# Editing a nanobody against ribosomal protein bS18

The target is small ribosomal subunit protein bS18: MAMKKFVKKRKKVNFFAKNKINYIDYKDVELLKKFISGNGQILPRRITGTSPKHQRQLAVAIKRARQMALLPYVID

The starting nanobody, numbered sequentially like the target: QVQLQESGGGLVQAGGSLRLSCAASRSLPGLLAYNWYRQPPGMQRELVATIRSSGRTNYADSVKGRFTISRDRARNTVYLQMNSLKPEDTGVYYCNAAVSNGSPTDDDEYWGQGTQVTVSS

Computed backbone of the complex, before any changes:
Amino acid sequence: MAMKKFVKKRKKVNFFAKNKINYIDYKDVELLKKFISGNGQILPRRITGTSPKHQRQLAVAIKRARQMALLPYVID
Amino acid sequence: QVQLQESGGGLVQAGGSLRLSCAASRSLPGLLAYNWYRQPPGMQRELVATIRSSGRTNYADSVKGRFTISRDRARNTVYLQMNSLKPEDTGVYYCNAAVSNGSPTDDDEYWGQGTQVTVSS
Repeated sequence: MAMKKFVKKRKKVNFFAKNKINYIDYKDVELLKKFISGNGQILPRRITGTSPKHQRQLAVAIKRARQMALLPYVID
Repeated sequence: QVQLQESGGGLVQAGGSLRLSCAASRSLPGLLAYNWYRQPPGMQRELVATIRSSGRTNYADSVKGRFTISRDRARNTVYLQMNSLKPEDTGVYYCNAAVSNGSPTDDDEYWGQGTQVTVSS
């Protein structure tokens, strides 16, 4: 009976602030992938804890990465 | 399982230089960043330098201009070039790799064993 009795100590911390990321680079493909769902949608701030400022930068970076063929428009 | 192995530590006089190496046992799918941390005697471990998978770097203020992190993708190796060393740079230096695990709020971390750097005055 493997119940999840563990309590996460931290919830919905802005990943970019925690990691001192001031600039979201479209070339950071693995970072961008963390914030894209399996169907290709950008994860909402409510789920990720991302600030409005970082969310806007994230959206721009993802769009640019797709245009540069670093990310697919459809996630295989 | 991925293993990180540091090398290049040692004893050096103030003003000297050392180059630390961290070899990963294989390439890391989902790599977010390699980091160098250090733990001075009797103190908590602190972040020194980061190189993100894009190549973008970041440094602690205490080492800016003196330390350079770089990466050789072909050899799965990350380096920390430490110049103009000071006694306060003494400590155990650890290599760390942050790898995405599919969570937007968390990642997996891999740590090396650490290499001692001692800077004598």

Every structure and binding outcome here is computed by a prediction model, not measured.

1. The first edit is S100N, in the binder's CDR3. The starting design has no reliable pose, so the serine has no contacts to report. For S100N, the model expects binding to rise, and this variant becomes the parent. N100 hydrogen-bonds to target E30 and rests against E30 and K34. The longer amide side chain may give the loop a foothold on this helix.

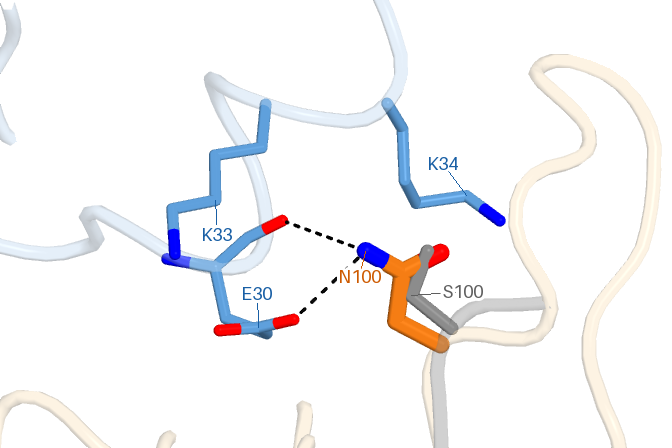
S100N beside target E30, K33 and K34, with the old side chain in gray, the new one in orange and the target in blue. Throughout, dashed lines are the polar contacts of just the one model drawn; the text goes by what most predictions agree on, which may be fewer bonds.

2. R52K changes a CDR2 arginine that lies against target I21 and forms a salt bridge with D28. The variant's predicted affinity is far lower than the parent's, and the model can no longer place it reliably. Lysine keeps the charge, so charge alone is apparently not enough. It may be a poor match for the shape or hydrogen-bond geometry of the site.

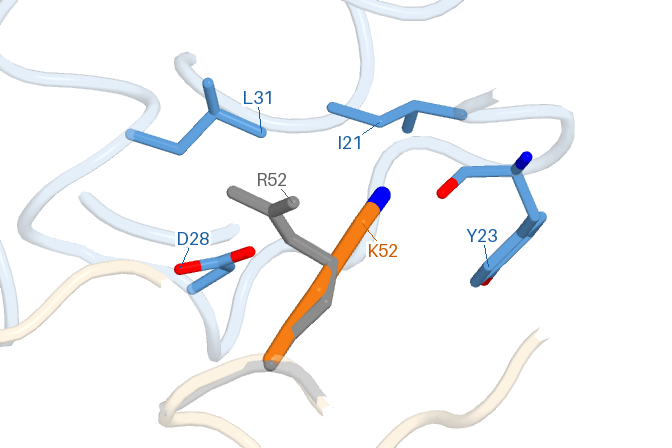
R52K overlaid on the parent's pose, with target I21, Y23, D28 and L31.

3. N58Q lengthens a CDR2 residue that has no consistent contact with the target. The thing to know about N58Q is that it leaves the predicted interaction about where it was, so the parent stays. Q58 does reach the backbone of target K20, but a hydrogen bond near the surface may only replace one to water.

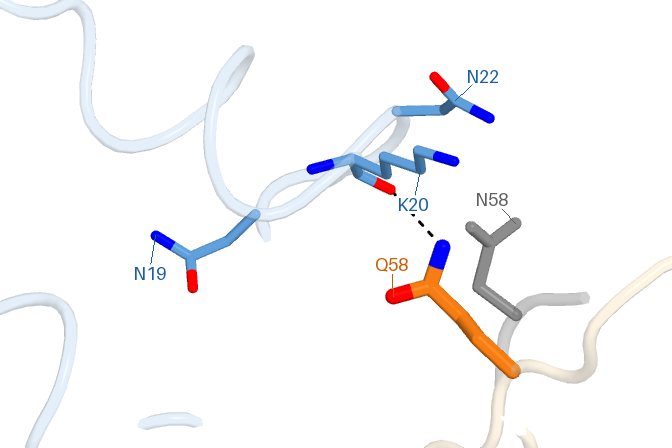
N58Q with target N19, K20 and N22.

4. This round tries L32Y/S54V/N100R/D106L. In the parent, L32 in CDR1 sits against target E30, L31 and K34, and S54 against K27 and D28. N100 hydrogen-bonds to target E30, and the backbone of D106 to K34. The model's verdict is a probably worse binder, with no dependable pose. Tyrosine may crowd the leucine's site, and valine and leucine bring greasy groups to charged surroundings, but the edits cannot be judged separately.

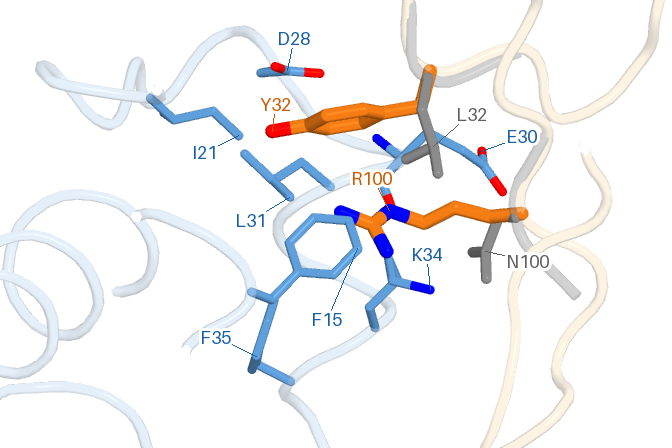
N100R and L32Y overlaid on the parent's pose, with target F15, E30, L31, K34 and F35 among the residues drawn.

5. R56E reverses the charge of a CDR2 residue that lies along target Y23 and makes a salt bridge with D25. On assessment, the variant is predicted to underperform the parent, and its placement becomes uncertain. The likely cause is that an acid now faces target D25, turning attraction into repulsion.

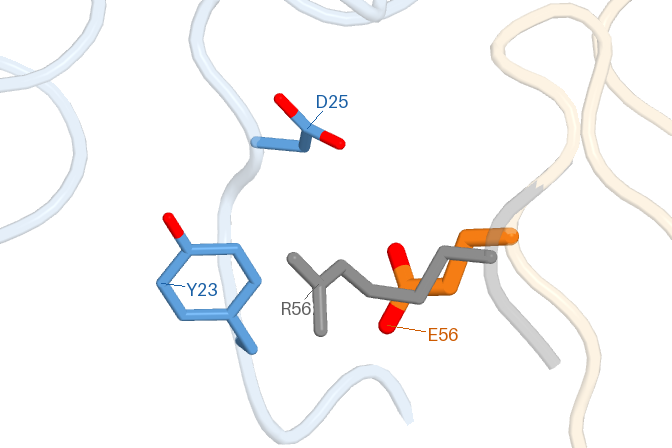
R56E with target Y23 and D25.

6. A33L enlarges a CDR1 alanine that makes no lasting contact with the target. The model expects binding to rise, and A33L is carried forward. L33 meets target F15 and N19, and the binder settles differently: L32 trades target K34 for F15, N35 hydrogen-bonds to N19, and S54 takes over from S53 in bonding to D28. Leucine probably fills space beside the phenylalanine ring that alanine cannot reach.

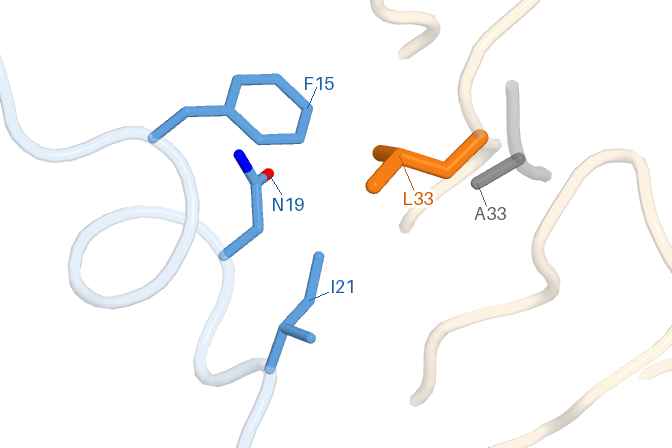
A33L with target F15, N19 and I21.

7. E109Q removes the charge from a CDR3 residue that forms a salt bridge with target K18. Compared with the parent's, this variant's computed affinity is lower. Q109 only grazes K18, while binder N35 loses its bond to target N19 and D107 leaves F15. The two side chains are nearly the same size, so the negative charge is probably what matters here.

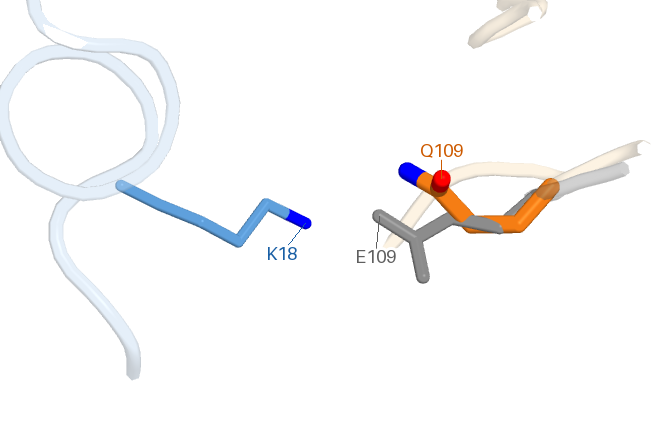
E109Q with target K18.

8. G30N adds a side chain in CDR1, where the glycine only brushes target E30. The edit leaves the modelled interaction essentially alone and is not kept. N30 leans on E30, and binder L32 regains target K34. Extra contact with an exposed, flexible side chain may simply be worth little.

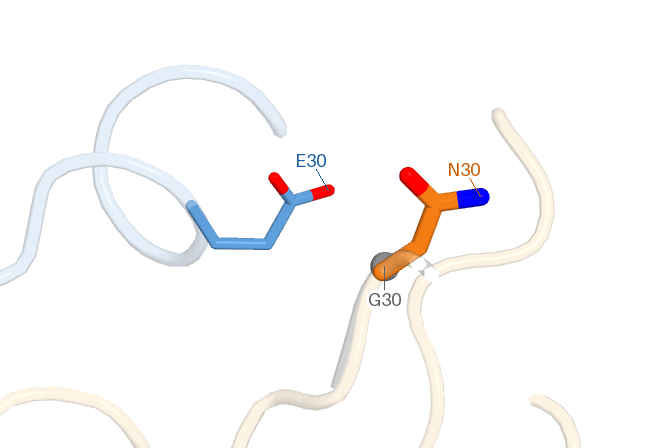
G30N with target E30.

9. G30N returns in G30N/R52T/A98P/T105N. R52 touches target I21, bonds to the Y23 backbone and pairs with D28, and T105 rests on K12. G30 and A98 skim target E30 and F15, respectively. The call is a probably better binder in the model, and this becomes the parent. T52 hydrogen-bonds to target D28, N30 meets E30, and L33 reaches I21, while P98 and N105 make only glancing contacts. Position 52 evidently can do without a positive charge, and a short hydroxyl side chain may let the neighboring loops sit closer. G30N was neutral alone, but no single edit can be credited.

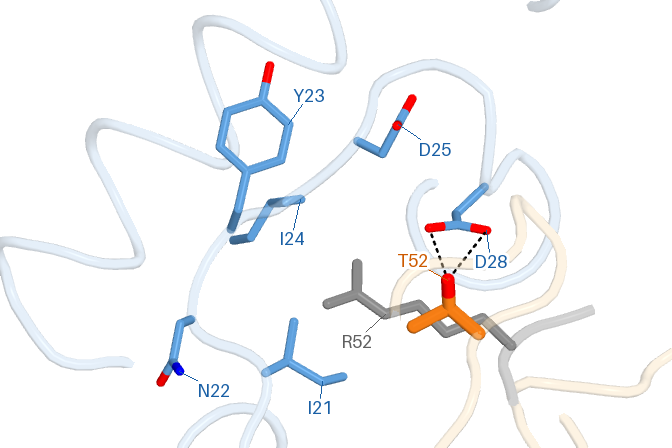
R52T with target I21, N22, Y23, I24, D25 and D28.

10. Next is N30L/N35K/Y59W/P98F. Binder N30 contacts target E30 and N35 hydrogen-bonds to N19, while Y59 and P98 lightly touch K20 and N19, respectively. The variant is predicted to underperform the parent. The first three positions keep their contacts and F98 gains target F15, but L33 loses I21 and N100 no longer lies against E30 and K34. The added bulk may push established contacts apart.

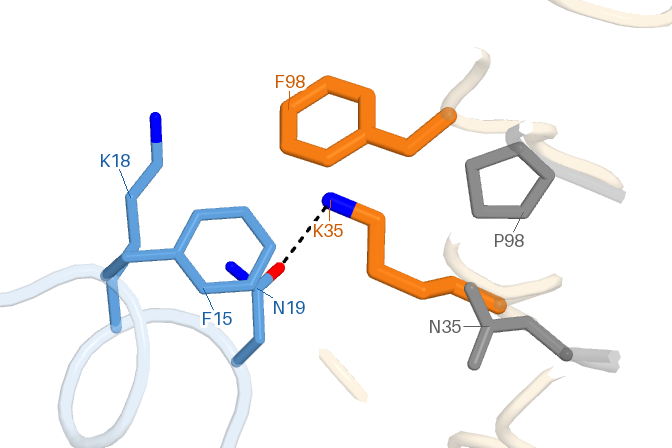
P98F and N35K with target F15, K18 and N19.

11. D106N neutralizes a CDR3 residue whose backbone hydrogen-bonds to target K34. The model expects binding to hold, and the parent is unchanged. N106 is left with only a faint contact to K34. Neither the charge nor that bond appears essential.

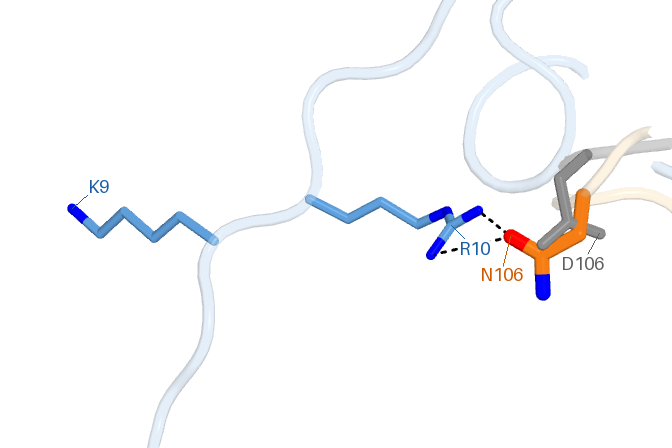
D106N with target K9 and R10.

12. In N30D/L32K/Y59F/D107T, the most embedded residue is L32, which nestles among target F15, E30, L31 and K34. N30 touches target E30, Y59 grazes K20, and D107 grazes F15 and K34. Predicted affinity is far below the parent's, and no trustworthy pose emerges. Plausible causes are a charged lysine in a hydrophobic site and an aspartate next to target E30, though neither is tested alone.

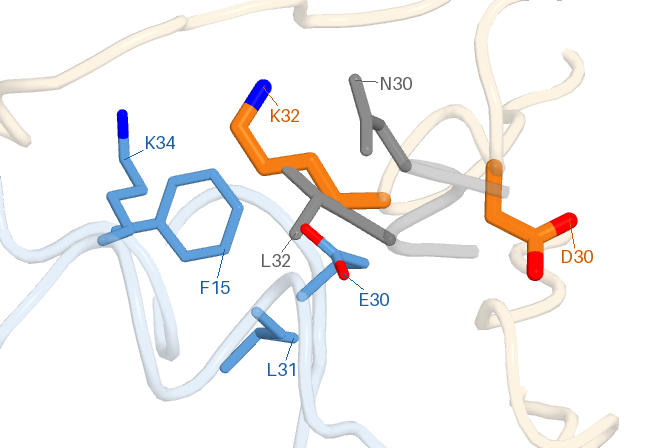
L32K and N30D with target F15, E30, L31 and K34.

13. P104D replaces a CDR3 proline that rests on target L43. The edit weakens the predicted interaction. D104 makes a backbone hydrogen bond to target R10 instead, and binder N100 loses its hold on E30 and K34. Proline probably supplies both a nonpolar surface and a stiff loop that keeps N100 in position.

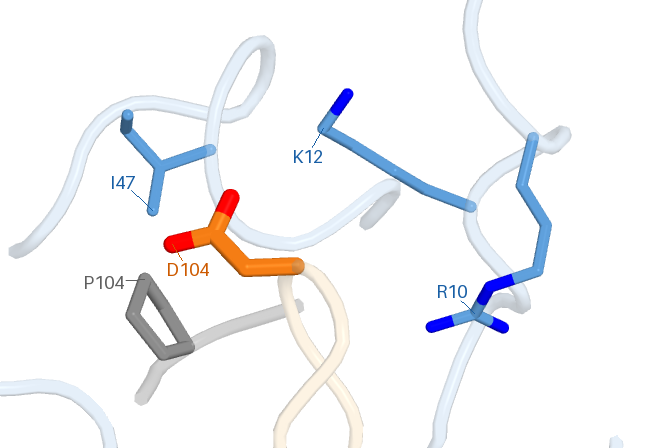
P104D with target R10, K12 and I47, the parent overlaid on the variant's pose.

14. L31F/S54N/R56K/N100G touches all three CDRs. Binder L31 only skims target E30, but S54 hydrogen-bonds to D28 and lies against D25 and K27. R56 stacks along target Y23 and pairs with D25, and N100 holds E30 and K34. The model marks this as probably a much worse binder and cannot settle on a pose. Several polar anchors change at once, which may explain the size of the drop without showing which matters most.

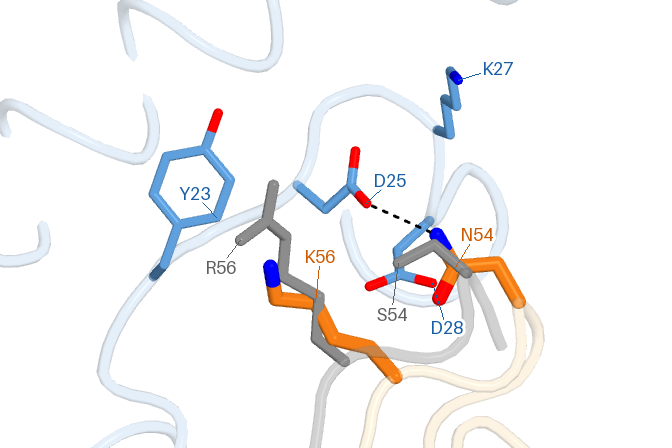
S54N and R56K with target Y23, D25, K27 and D28.

15. This round is L31G/Y59L/P104S/D106Q. Binder L31 and Y59 brush target E30 and K20, respectively, P104 sits on L43, and the D106 backbone bonds to K34. The variant is predicted to underperform the parent by a wide margin. The binder moves, positions 59, 104 and 106 fall out of contact, and N58 loses target K20 and N22. Adding a glycine and removing a proline may loosen the loops, in line with round 13.

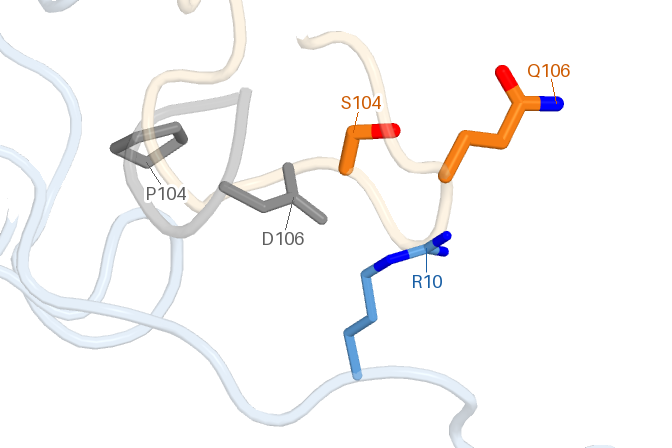
P104S and D106Q with target R10, the parent overlaid on the variant's pose.

16. T50R puts a long, charged side chain in CDR2, where threonine lightly touches target N19 and K20. The model expects binding to fall. Yet R50 hydrogen-bonds to the backbones of both residues and lies against N19 and I21, while binder N58 loses its bond to target N22. The contacts do not readily explain the drop, though confining a charge near target K20 could be costly.

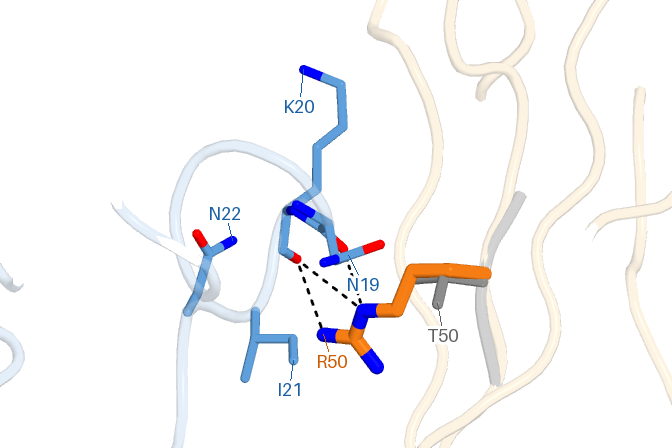
T50R with target N19, K20, I21 and N22.

17. Next comes L33Y/N35G/S53R/P98D. Binder L33 fits against target F15, N19 and I21. N35 hydrogen-bonds to target N19, P98 grazes that same residue, and the S53 backbone bonds to D28. The variant's computed affinity is far lower than the parent's, with no reliable placement. Tyrosine may be too large for the space leucine fills, but the other edits could share the blame.

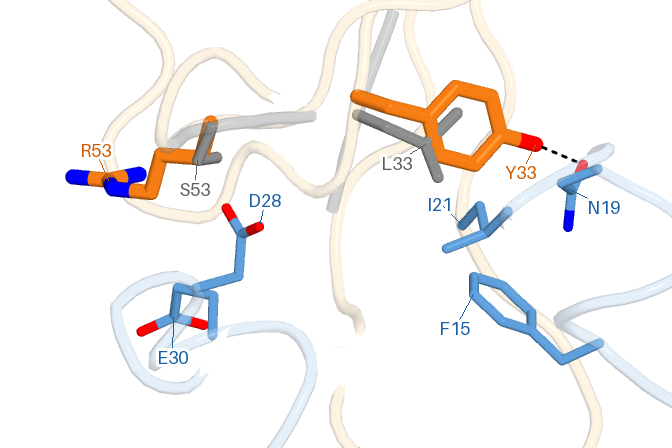
L33Y and S53R with target F15, N19, I21, D28 and E30.

18. In N35S/S53E/D106N/D107E, the old N35 hydrogen-bonds to target N19, and the backbones of S53 and D106 bond to D28 and K34, respectively. D107 only brushes target F15 and K34. The combination strengthens the predicted interaction and becomes the parent. E107 lies against target F15 and forms salt bridges with K18 and K34. Both backbone bonds survive, and as S35 draws back from target N19, binder T50 bonds to its backbone. Glutamate's extra reach is an appealing explanation, but only D106N has been tried alone, and it was neutral.

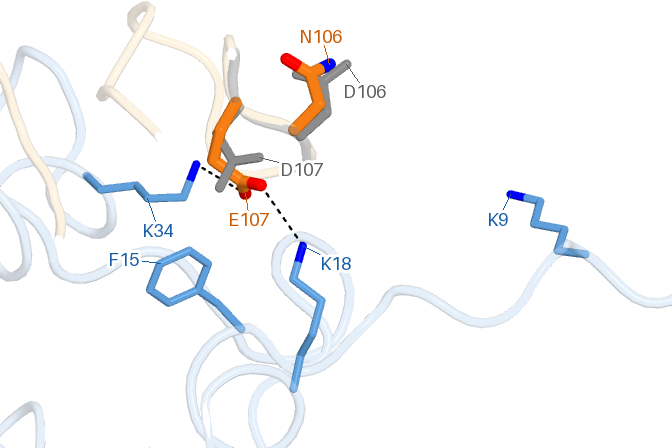
D107E and D106N with target K9, F15, K18 and K34.

19. L32R swaps out the CDR1 leucine that sits among target F15, E30, L31 and K34. The variant is predicted to underperform the parent badly and is dropped. R32 still meets the first three, but the binder shifts: S54 loses target D25, N58 its bond to N22, and N100 its close fit with E30. Even with an acid nearby, the site seems to prefer a compact hydrophobe, which also fits the rounds containing L32Y and L32K.

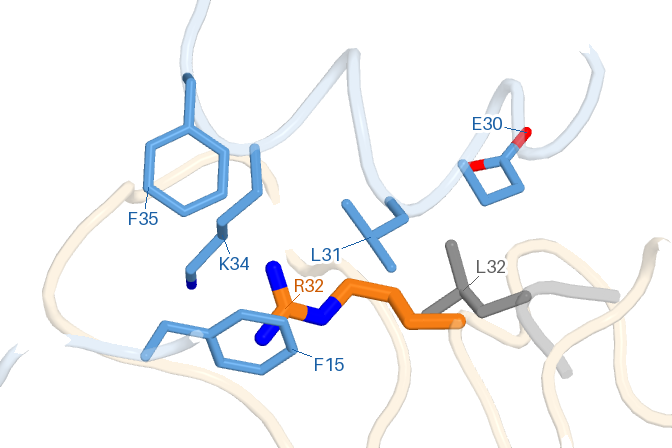
L32R with target F15, E30, L31, K34 and F35.

The best design overall comes from round 18 and carries G30N/A33L/N35S/R52T/S53E/A98P/S100N/T105N/D106N/D107E. It is predicted to bind far better than the start, and the model is confident of its interface.

Its sequence is: QVQLQESGGGLVQAGGSLRLSCAASRSLPNLLLYSWYRQPPGMQRELVATITESGRTNYADSVKGRFTISRDRARNTVYLQMNSLKPEDTGVYYCNAPVNNGSPNNEDEYWGQGTQVTVSS

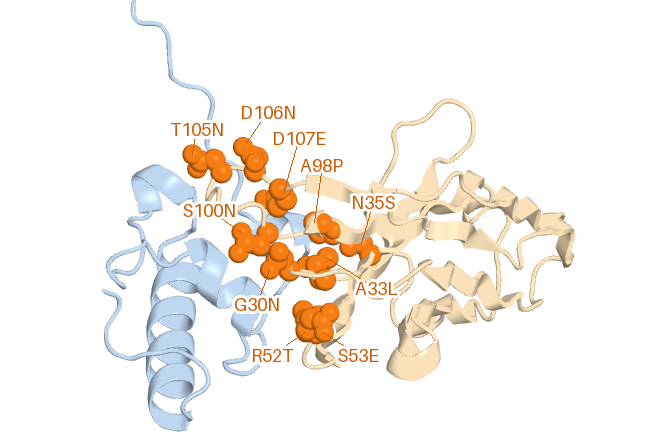
The final complex, with the target in pale blue, the binder in pale orange and the side chains that differ from the start as orange spheres.

So what does bS18 want from a binder? The predictions favor a small hydrophobic center, with leucines at binder positions 32 and 33 covering target F15 and its neighbors L31 and N19. Around it, they favor matched polar groups. In CDR2, the hydroxyls of T52 and S54 bond to target D28, and R56 supplies a positive charge for D25. In CDR3, N100 offers an amide to target E30, and P104 a rigid, nonpolar ring to L43. The target's K18 and K34 appear to suit acids: E107 reaches both in the final model, and neutralizing E109 hurt earlier.

The predictions argue against a positive charge at binder position 32, an acid at 56 or 104, lysine at 52 and arginine at 50. Aromatics at 32 or 33 also look risky, though they were tried only in combination. Conservative edits at 58 and 106, and asparagine at 30, make little difference alone. Across these rounds, a new contact often brings no predicted gain, especially when established ones are lost along the way.